Designing an antibody against a 4Fe-4S ferredoxin-type protein

How does an antibody grip a surface where opposite charges lie beside small nonpolar patches? That was the problem posed by this site on a 4Fe-4S ferredoxin-type domain-containing protein from the TACK group of archaea. All structures and outcomes described here came from model predictions, not from experiments.

Target sequence: MIAYYGYADGSGEYYVAIDFDKCDGCGKCIKKCPQSALELITQFIDLEDKVVVSVSKENRKKIKYICSSCKPDISQPSCAEACDKEAISIIWKPS

Starting antibody Fv: VH: QVQLKESGPGLVAPSQSLSITCTVSGFSDTLYNVSWIRQPPGKGLEWLGVIVGASTTFYNSAFLSRLSISKDNSKSQVFLKMNSLQTDDTAIYYCVRGMYSPTQVWGAGTTVTVSS VL: DVLMTQTPLSLPVSLGDQASISCRSSQSLQKRSGSSDLEWYLQKPGQSPQLLIYKASNRASGVPDRFSGSGSGTDFTLKINRVEAEDLGLYYCFQDYAKPDTFGGGTKLEIK

The two are predicted to dock like this:
């Protein structure tokens, strides 16, 4: 199950994509986010509770602003760079 | 120019609890991450834990049962609480903002002595 | 926990000497990106630690170019090309790759 957090507007489409099946809840991405936008949650997956990373509820609708400097065509986003499980990634499709 | 200052009790009896406050001042939109590190007399640095965002915490496994880190964003403060103190918990305790960044800032440290 | 082993424990030098400090981790610190989450700190007498090197080889702002970091995976080296009096103190490696974060045991750089 993949959760997508982001926006689409005249500048393009931007998503923080989190694959809950790949995430192991290690928190490396949380420590590295310069905006502290990520948190651990418990998600019910495959009949079990699993600790995974998510964009915090407060920040889900603010991605346009808090991730404005974290576009892959500028630099590698710290959260994706920190993840060894390929569970968190950034999708940026400029207009 | 962000500054951090630790404020603690100085002297604590064995078996009691330690509480230290880290106050963050200067220009800052957020507390970011705040780490706690200690240094026993004549010994090396020991990472204790970190708080990130609203309430996400990571702790040194050796302290997991007796350590808690919390914060109050309205006061720009981060709190360290450690239970069941022993004499080998005597150390200088530091708070650090942004430890995983080259723009990190350290407090000057506060000395805590655990003695009867 | 990741064990960080520093050698030597004490490194006596004369001013102007080259100094070399080793840090070995009990597991690899290399990320999928290829960089290693290894940092070097200097603690001068009576001061808080200060960051010297991050991601194994990048100098922090204001750190003189006589400091250089190298290595990847499990073996890392901090070199000081020409030791000055202000370089004396305690040196620590630190990893923030594996949970929990851990420091090395320290190396004291001191005048011979």
């Amino acid at each position: 199950m993949i959760a997508y957090y982001g926006y689409a507007d005249g500048s393009g489409e931007y998503y923080v994509a989190i694959d809950f099946d790949k995430c192991d809840g290690c928190g490396k991405c949380i420590k590295k986010c310069p905006q502290s936008a990520l948190e651990l949650i418990t998600q019910f997956i495959d009949l079990e509770d699993k600790v995974v990373v998510s964009v915090s509820k407060e920040n889900r609708k603010k991605i346009k602003y808090i991730c404005s400097s974290c576009k892959p065509d500028i630099s590698q986003p710290s959260c994706a760079e920190a993840c060894d499980k390929e569970a968190i990634s950034i999708i940026w499709k400029p207009s | 120019q962000v500054q951090l200052k630790e404020s603690g009790p100085g002297l604590v009896a064995p078996s009691q609890s330690l509480s230290i406050t880290c106050t963050v001042s200067g220009f800052s939109d957020t507390l970011y991450n705040v780490s706690w590190i200690r240094q026993p007399p004549g010994k090396g640095l020991e990472w204790l834990g970190v708080i990130v965002g609203a309430s996400t915490t990571f702790y040194n496994s050796a302290f997991l049962s007796r350590l808690s880190i919390s914060k109050d964003n309205s006061k720009s403060q981060v709190f360290l609480k450690m239970n069941s103190l022993q004499t080998d918990d005597t150390a200088i305790y530091y708070c650090v903002r942004g430890m995983y960044s080259p723009t990190q800032v350290w407090g000057a440290g506060t000395t805590v002595t655990v003695s009867s | 926990d990741v064990l960080m082993t520093q050698t030597p424990l004490s490194l006596p030098v004369s001013l102007g000497d080259q100094a070399s400090i080793s840090c070995r981790s009990s597991q690899s610190l290399q990320k999928r990106s290829g960089s290693s989450d290894l940092e070097w700190y200097l603690q001068k007498p009576g001061q808080s630690p200060q960051l010297l090197i991050y991601k194994a080889s990048n100098r922090a702002s204001g750190v003189p170019d006589r400091f250089s970091g190298s290595g990847s995976g499990t073996d890392f080296t901090l070199k000081i090309n020409r030791v000055e009096a202000e370089d004396l103190g305690l040196y620590y490696c630190f990893q923030d790759y594996a949970k929990p974060d851990t420091f090395g045991g320290g190396t004291k750089l001191e005048i011979k």

HC and LC mark the antibody's heavy and light chains, each numbered sequentially. At the start, HC Val52, Thr56 and Phe58 covered target Gly27, Ile30 and Lys31. LC aspartates paired with target Lys31 and Lys32, while LC CDR-L1 faced target Glu81, Asp84 and Glu86. Each trial was made from, and compared with, the running best.

Trial 1. HC Thr56Leu/LC Asp96Ser/LC Tyr97His was predicted to diminish binding sharply. The original residues had, respectively, touched target Ile30, formed a salt bridge with target Lys32 and hydrogen-bonded to target Asp84. The variant could not be placed reliably, and no single mutation could be blamed.

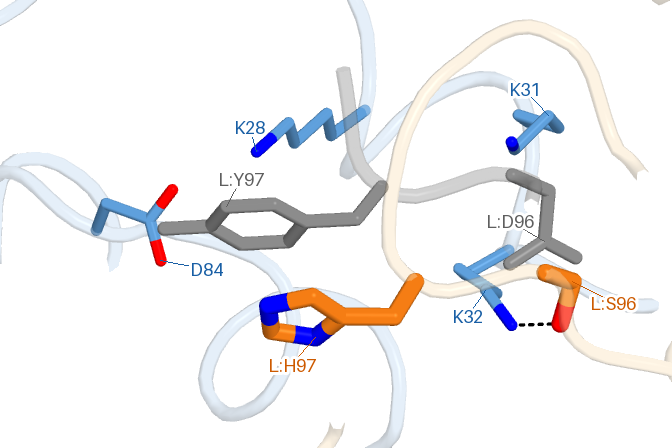
LC Asp96Ser/Tyr97His with target Lys28, Lys31, Lys32 and Asp84, showing old side chains in gray, new ones in orange and target residues in blue. Here and below, any dashes link polar atoms that lie close in one sampled model; a bond that most other predictions lack is treated as absent in the text.

Trial 2. HC Leu31Ser was predicted to boost binding and was kept. Leucine had found no steady partner in this CDR-H1 position, whereas serine grazed target Pro34, Gln35 and Ser36. A small polar residue may have suited that loop better, though such faint contacts explained little.

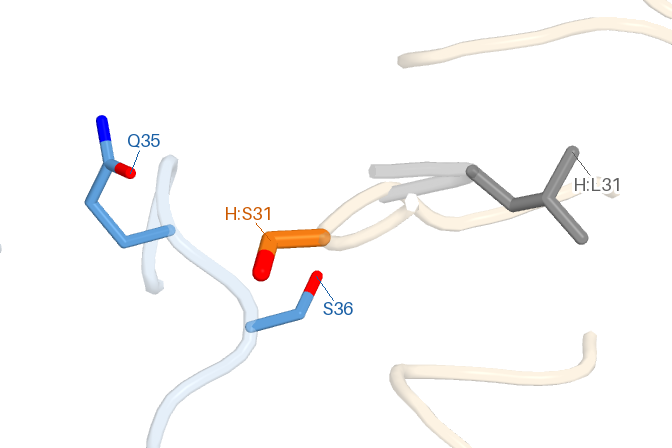
HC Leu31Ser with target Gln35 and Ser36, the old binder overlaid on the new pose.

Trial 3. With LC Lys99Tyr, predicted binding got a boost, and the mutation was carried forward. This CDR-L3 lysine had hydrogen-bonded to the backbone of target Cys26. Tyrosine bonded to the backbone of target Gly27 instead and lay against Gly27 and Lys31, while HC Phe58 traded target Lys31 for Leu40. The ring probably helped by adding packing while removing a positive charge near target lysines.

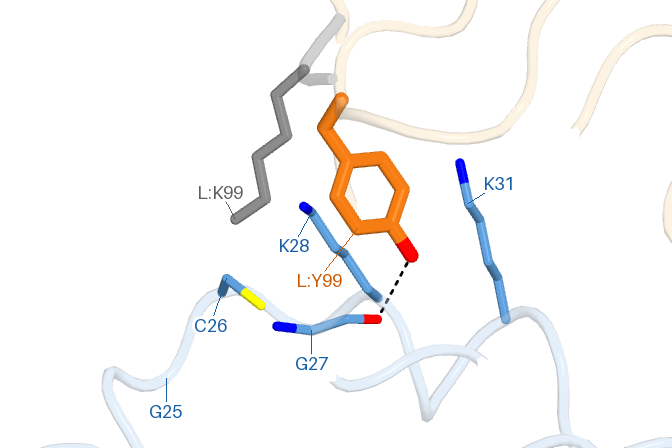
LC Lys99Tyr with target Cys26, Gly27, Lys28 and Lys31.

Trial 4. LC Ser35Asn left predicted binding about the same and was not kept. Both side chains hydrogen-bonded to target Glu81, so one neutral donor apparently substituted for another.

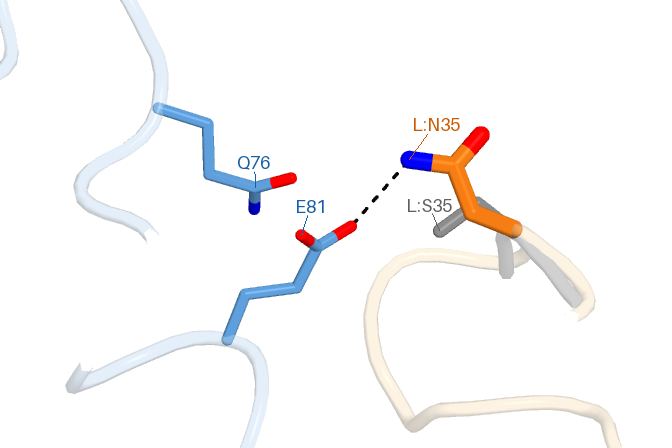
LC Ser35Asn with target Gln76 and Glu81.

Trial 5. HC Ser31Phe/HC Phe58Tyr/LC Ser33Arg was predicted to diminish binding. HC Phe31 reached target Glu58, but HC Tyr58 only brushed the Gly27, Ile30 and Leu40 patch that phenylalanine had covered. LC Arg33 rested against target Glu81 without serine's hydrogen bond, and LC Tyr99 lost target Gly27. Any of these changes could have contributed.

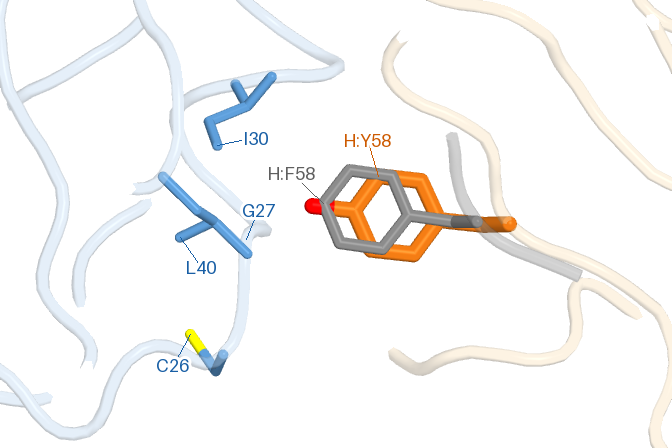
HC Phe58Tyr with target Cys26, Gly27, Ile30 and Leu40.

Trial 6. HC Ala54Ser made no appreciable difference to predicted binding and was set aside. Both residues merely skimmed target Glu58 from CDR-H2, and the added hydroxyl found no partner.

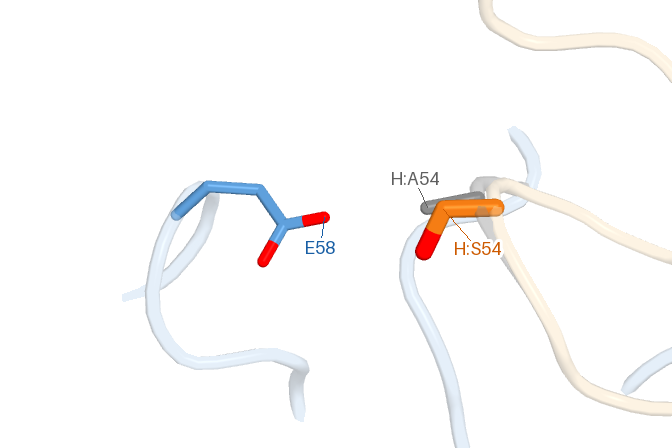
HC Ala54Ser with target Glu58.

Trial 7. HC Asp29Gln/LC Lys31His/LC Ser35Asn was predicted to boost binding and became the running best. LC Lys31 had formed a salt bridge with target Glu81, but close to the like charge of target Lys32. Histidine instead bonded to the Glu81 backbone and nestled against Glu81 and Ala82, plausibly easing repulsion. LC Asn35 added packing against target Glu81, HC Gln29 brushed target Pro34 and Gln35, and HC Ser31 gained a hydrogen bond to the target Ser36 backbone. Asparagine alone had been neutral earlier, but the credit could not be divided.

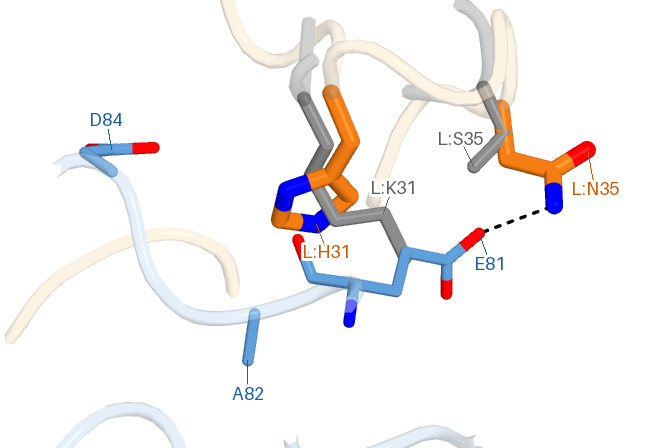
LC Lys31His/Ser35Asn with target Glu81, Ala82 and Asp84.

Trial 8. HC Thr56Leu, alone this time, was predicted to diminish binding greatly. Threonine had leaned on target Ile30. Leucine went to target Leu40, and HC Phe58 lost both residues. In this setting, the larger side chain seemed to displace its aromatic neighbor.

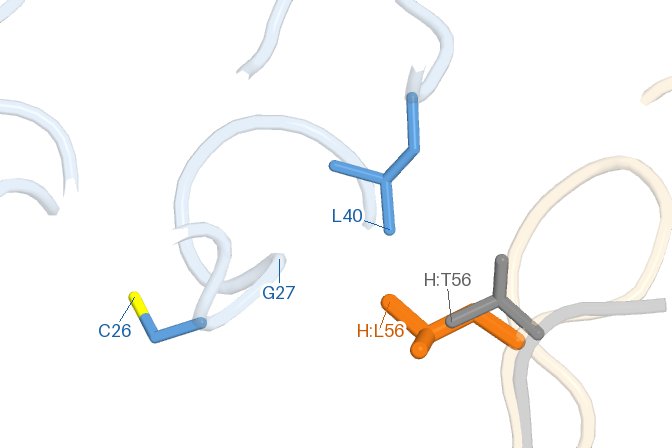
HC Thr56Leu with target Cys26, Gly27 and Leu40, the old binder overlaid on the new pose.

Trial 9. For HC Thr56Phe/LC His31Arg/LC Tyr99Val, predicted binding diminished steeply. HC Phe56 took over target Gly27, Ile30 and Leu40, and HC Phe58 again lost the latter two. LC Arg31 gained a salt bridge with target Asp84 but gave up histidine's backbone bond. LC Val99, short and lacking a hydroxyl, lost target Gly27 and scarcely reached Lys31. The new contacts apparently could not offset the combined losses.

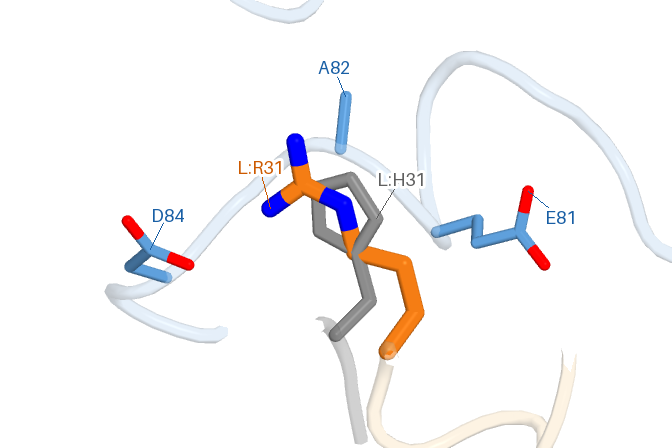
LC His31Arg with target Glu81, Ala82 and Asp84.

Trial 10. LC Asp96His was predicted to diminish binding. Histidine preserved the backbone hydrogen bonds to target Lys31 and Lys32, and its side chain touched and hydrogen-bonded to Lys32. The salt bridge was gone, however, suggesting that charge mattered in this pose.

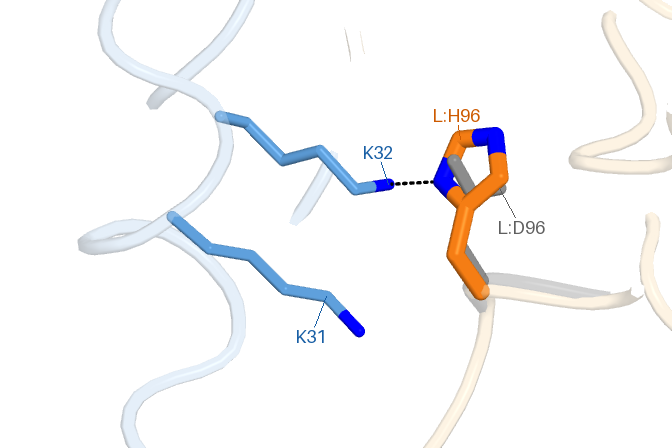
LC Asp96His with target Lys31 and Lys32.

Trial 11. HC Val52Thr/HC Thr56Leu/LC Asp96His left predicted binding roughly unchanged and was not adopted. Two of these mutations had been harmful alone, but here the pose shifted. HC Thr52 retained target Ile30, HC Leu56 covered Ile30 and Leu40 in place of HC Phe58, and LC His96 still bonded to target Lys32. New hydrogen bonds, from HC Thr30 to target Glu58 and from HC Asn33 to target Lys31 and Ser36, may have compensated. A mutation's cost evidently depended on its surroundings.

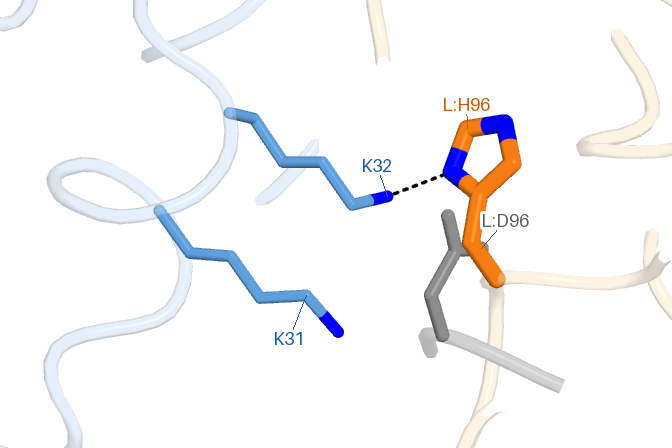
LC Asp96His with target Lys31 and Lys32.

Trial 12. HC Ala54Ser, tried on the updated running best, again had little effect on predicted binding and was not kept. Neither residue made steady contact with the target.

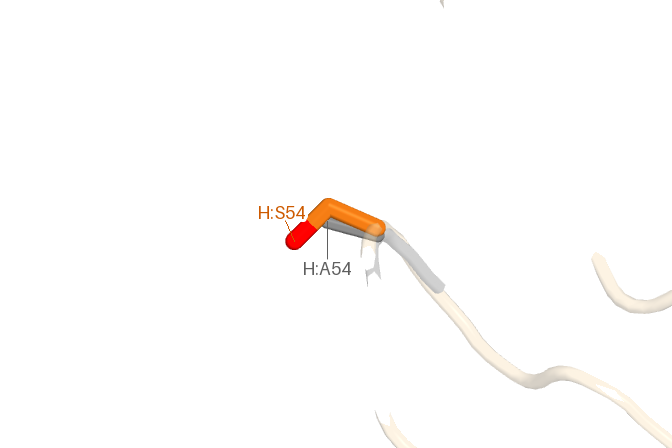
HC Ala54Ser, with no target residue near enough to draw.

Trial 13. HC Ser31Leu/HC Tyr100Glu/LC Asp37Tyr was predicted to diminish binding severely. The replaced residues had supplied a hydrogen bond to the target Ser36 backbone, packing against target Lys31 and a salt bridge with target Lys32. No dependable pose emerged, leaving their separate roles unresolved.

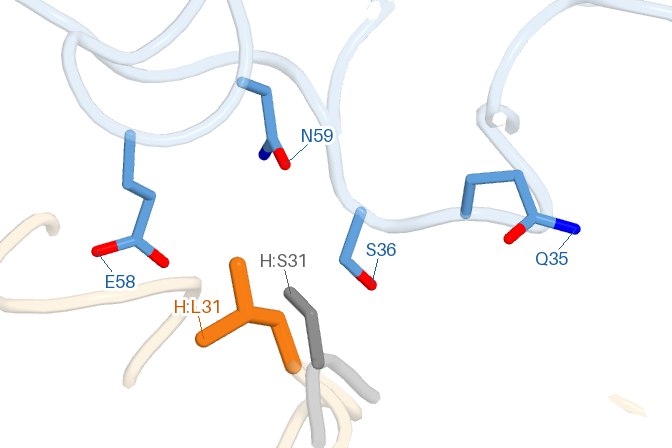
HC Ser31Leu with target Gln35, Ser36, Glu58 and Asn59.

Trial 14. On its own, HC Tyr100Glu diminished predicted binding. This CDR-H3 tyrosine had lain against target Lys31, whereas glutamate hardly reached it and formed no salt bridge. HC Ser31 and Val52 also lost target Ser36. That lysine, already paired with LC Asp101, seemed better served by a ring along its hydrocarbon stem than by another acid.

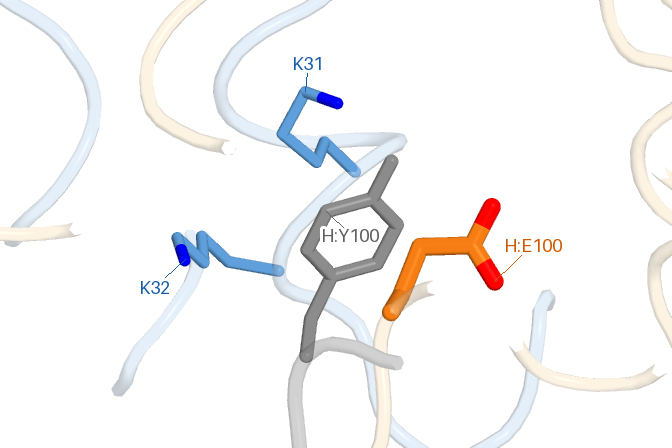
HC Tyr100Glu with target Lys31 and Lys32.

Trial 15. HC Phe58Trp was predicted to diminish binding. Tryptophan kept target Gly27 and Ile30 but lost Leu40. HC Thr56 also left target Ile30, and LC Tyr99 lost its bond to target Gly27, so the larger ring probably crowded its neighbors.

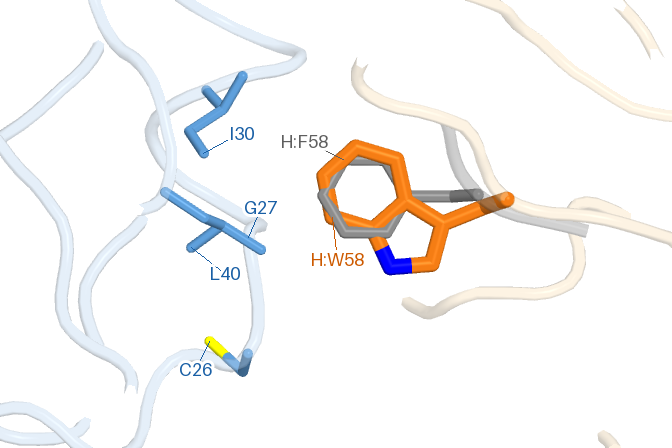
HC Phe58Trp with target Cys26, Gly27, Ile30 and Leu40.

Trial 16. LC Asn35Arg held predicted binding about level and was not retained. A salt bridge with target Glu81 replaced asparagine's hydrogen bond and packing. Meanwhile, LC Lys55 came near target Lys32, and that repulsion may have canceled any benefit.

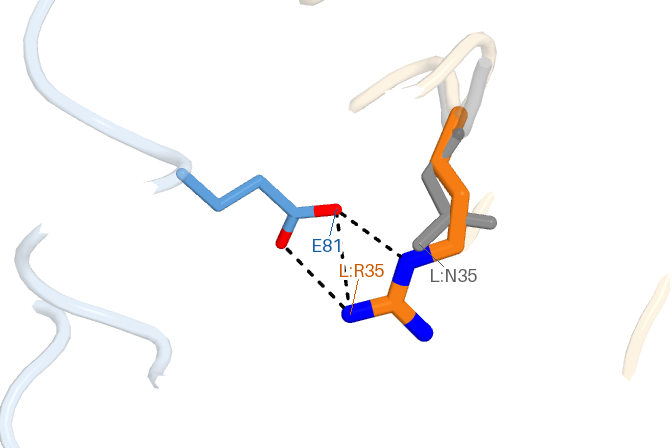
LC Asn35Arg with target Glu81.

Trial 17. HC Val52Arg/HC Gly53Leu/HC Phe58Pro was predicted to diminish binding drastically. Valine and phenylalanine had both covered target Ile30, and glycine had skimmed target Ser36. No credible pose remained, perhaps because charge, bulk and proline together disrupted CDR-H2.

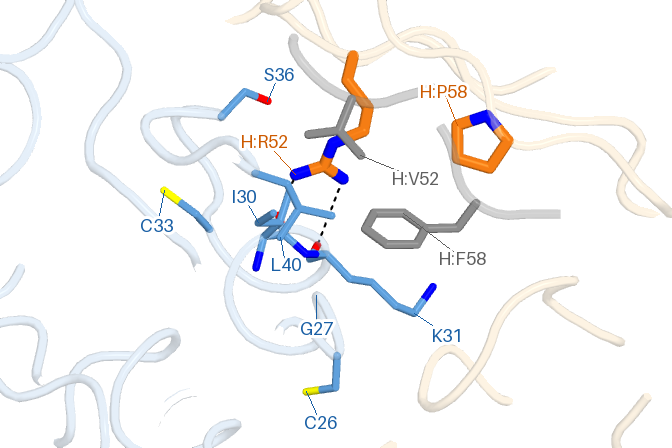
HC Val52Arg/Phe58Pro with target Gly27, Ile30, Lys31, Ser36 and Leu40.

The best design overall came from trial 7 and carried HC Asp29Gln/Leu31Ser and LC Lys31His/Ser35Asn/Lys99Tyr. It had a confidently modelled interface and was predicted to bind far better than the starting antibody.

Final sequence: VH: QVQLKESGPGLVAPSQSLSITCTVSGFSQTSYNVSWIRQPPGKGLEWLGVIVGASTTFYNSAFLSRLSISKDNSKSQVFLKMNSLQTDDTAIYYCVRGMYSPTQVWGAGTTVTVSS VL: DVLMTQTPLSLPVSLGDQASISCRSSQSLQHRSGNSDLEWYLQKPGQSPQLLIYKASNRASGVPDRFSGSGSGTDFTLKINRVEAEDLGLYYCFQDYAYPDTFGGGTKLEIK

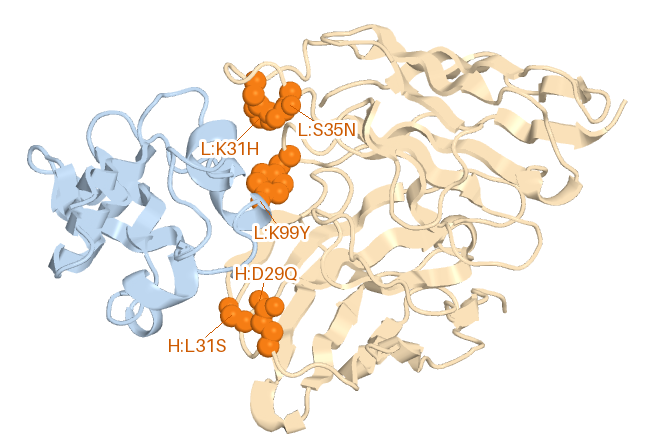
The final complex, with the target in pale blue, the binder in pale orange and side chains that differ from the start as orange spheres.

What did this target want from a binder? Over target Gly27, Ile30 and Leu40, the predictions favored phenylalanine at HC 58, flanked by compact HC Val52 and Thr56. Around target Lys31 and Lys32, they favored tyrosines at HC 100 and LC 99, along with aspartate at LC 96. LC Asp37 and Asp101 supplied further salt bridges, though neither was tested alone.

Near target Glu81, the best model used hydrogen-bonding LC His31, Ser33 and Asn35, with LC Tyr97 and Arg32 engaging target Asp84 and Glu86. Small, polar HC Ser31 suited the target Ser36 loop, while HC 54 and LC 35 tolerated the substitutions tried. The predictions argued against added bulk at HC 56 or 58 without compensating changes, against losing the charge at LC 96 in this pose, and against trading HC Tyr100 for an acid simply because a lysine lay nearby.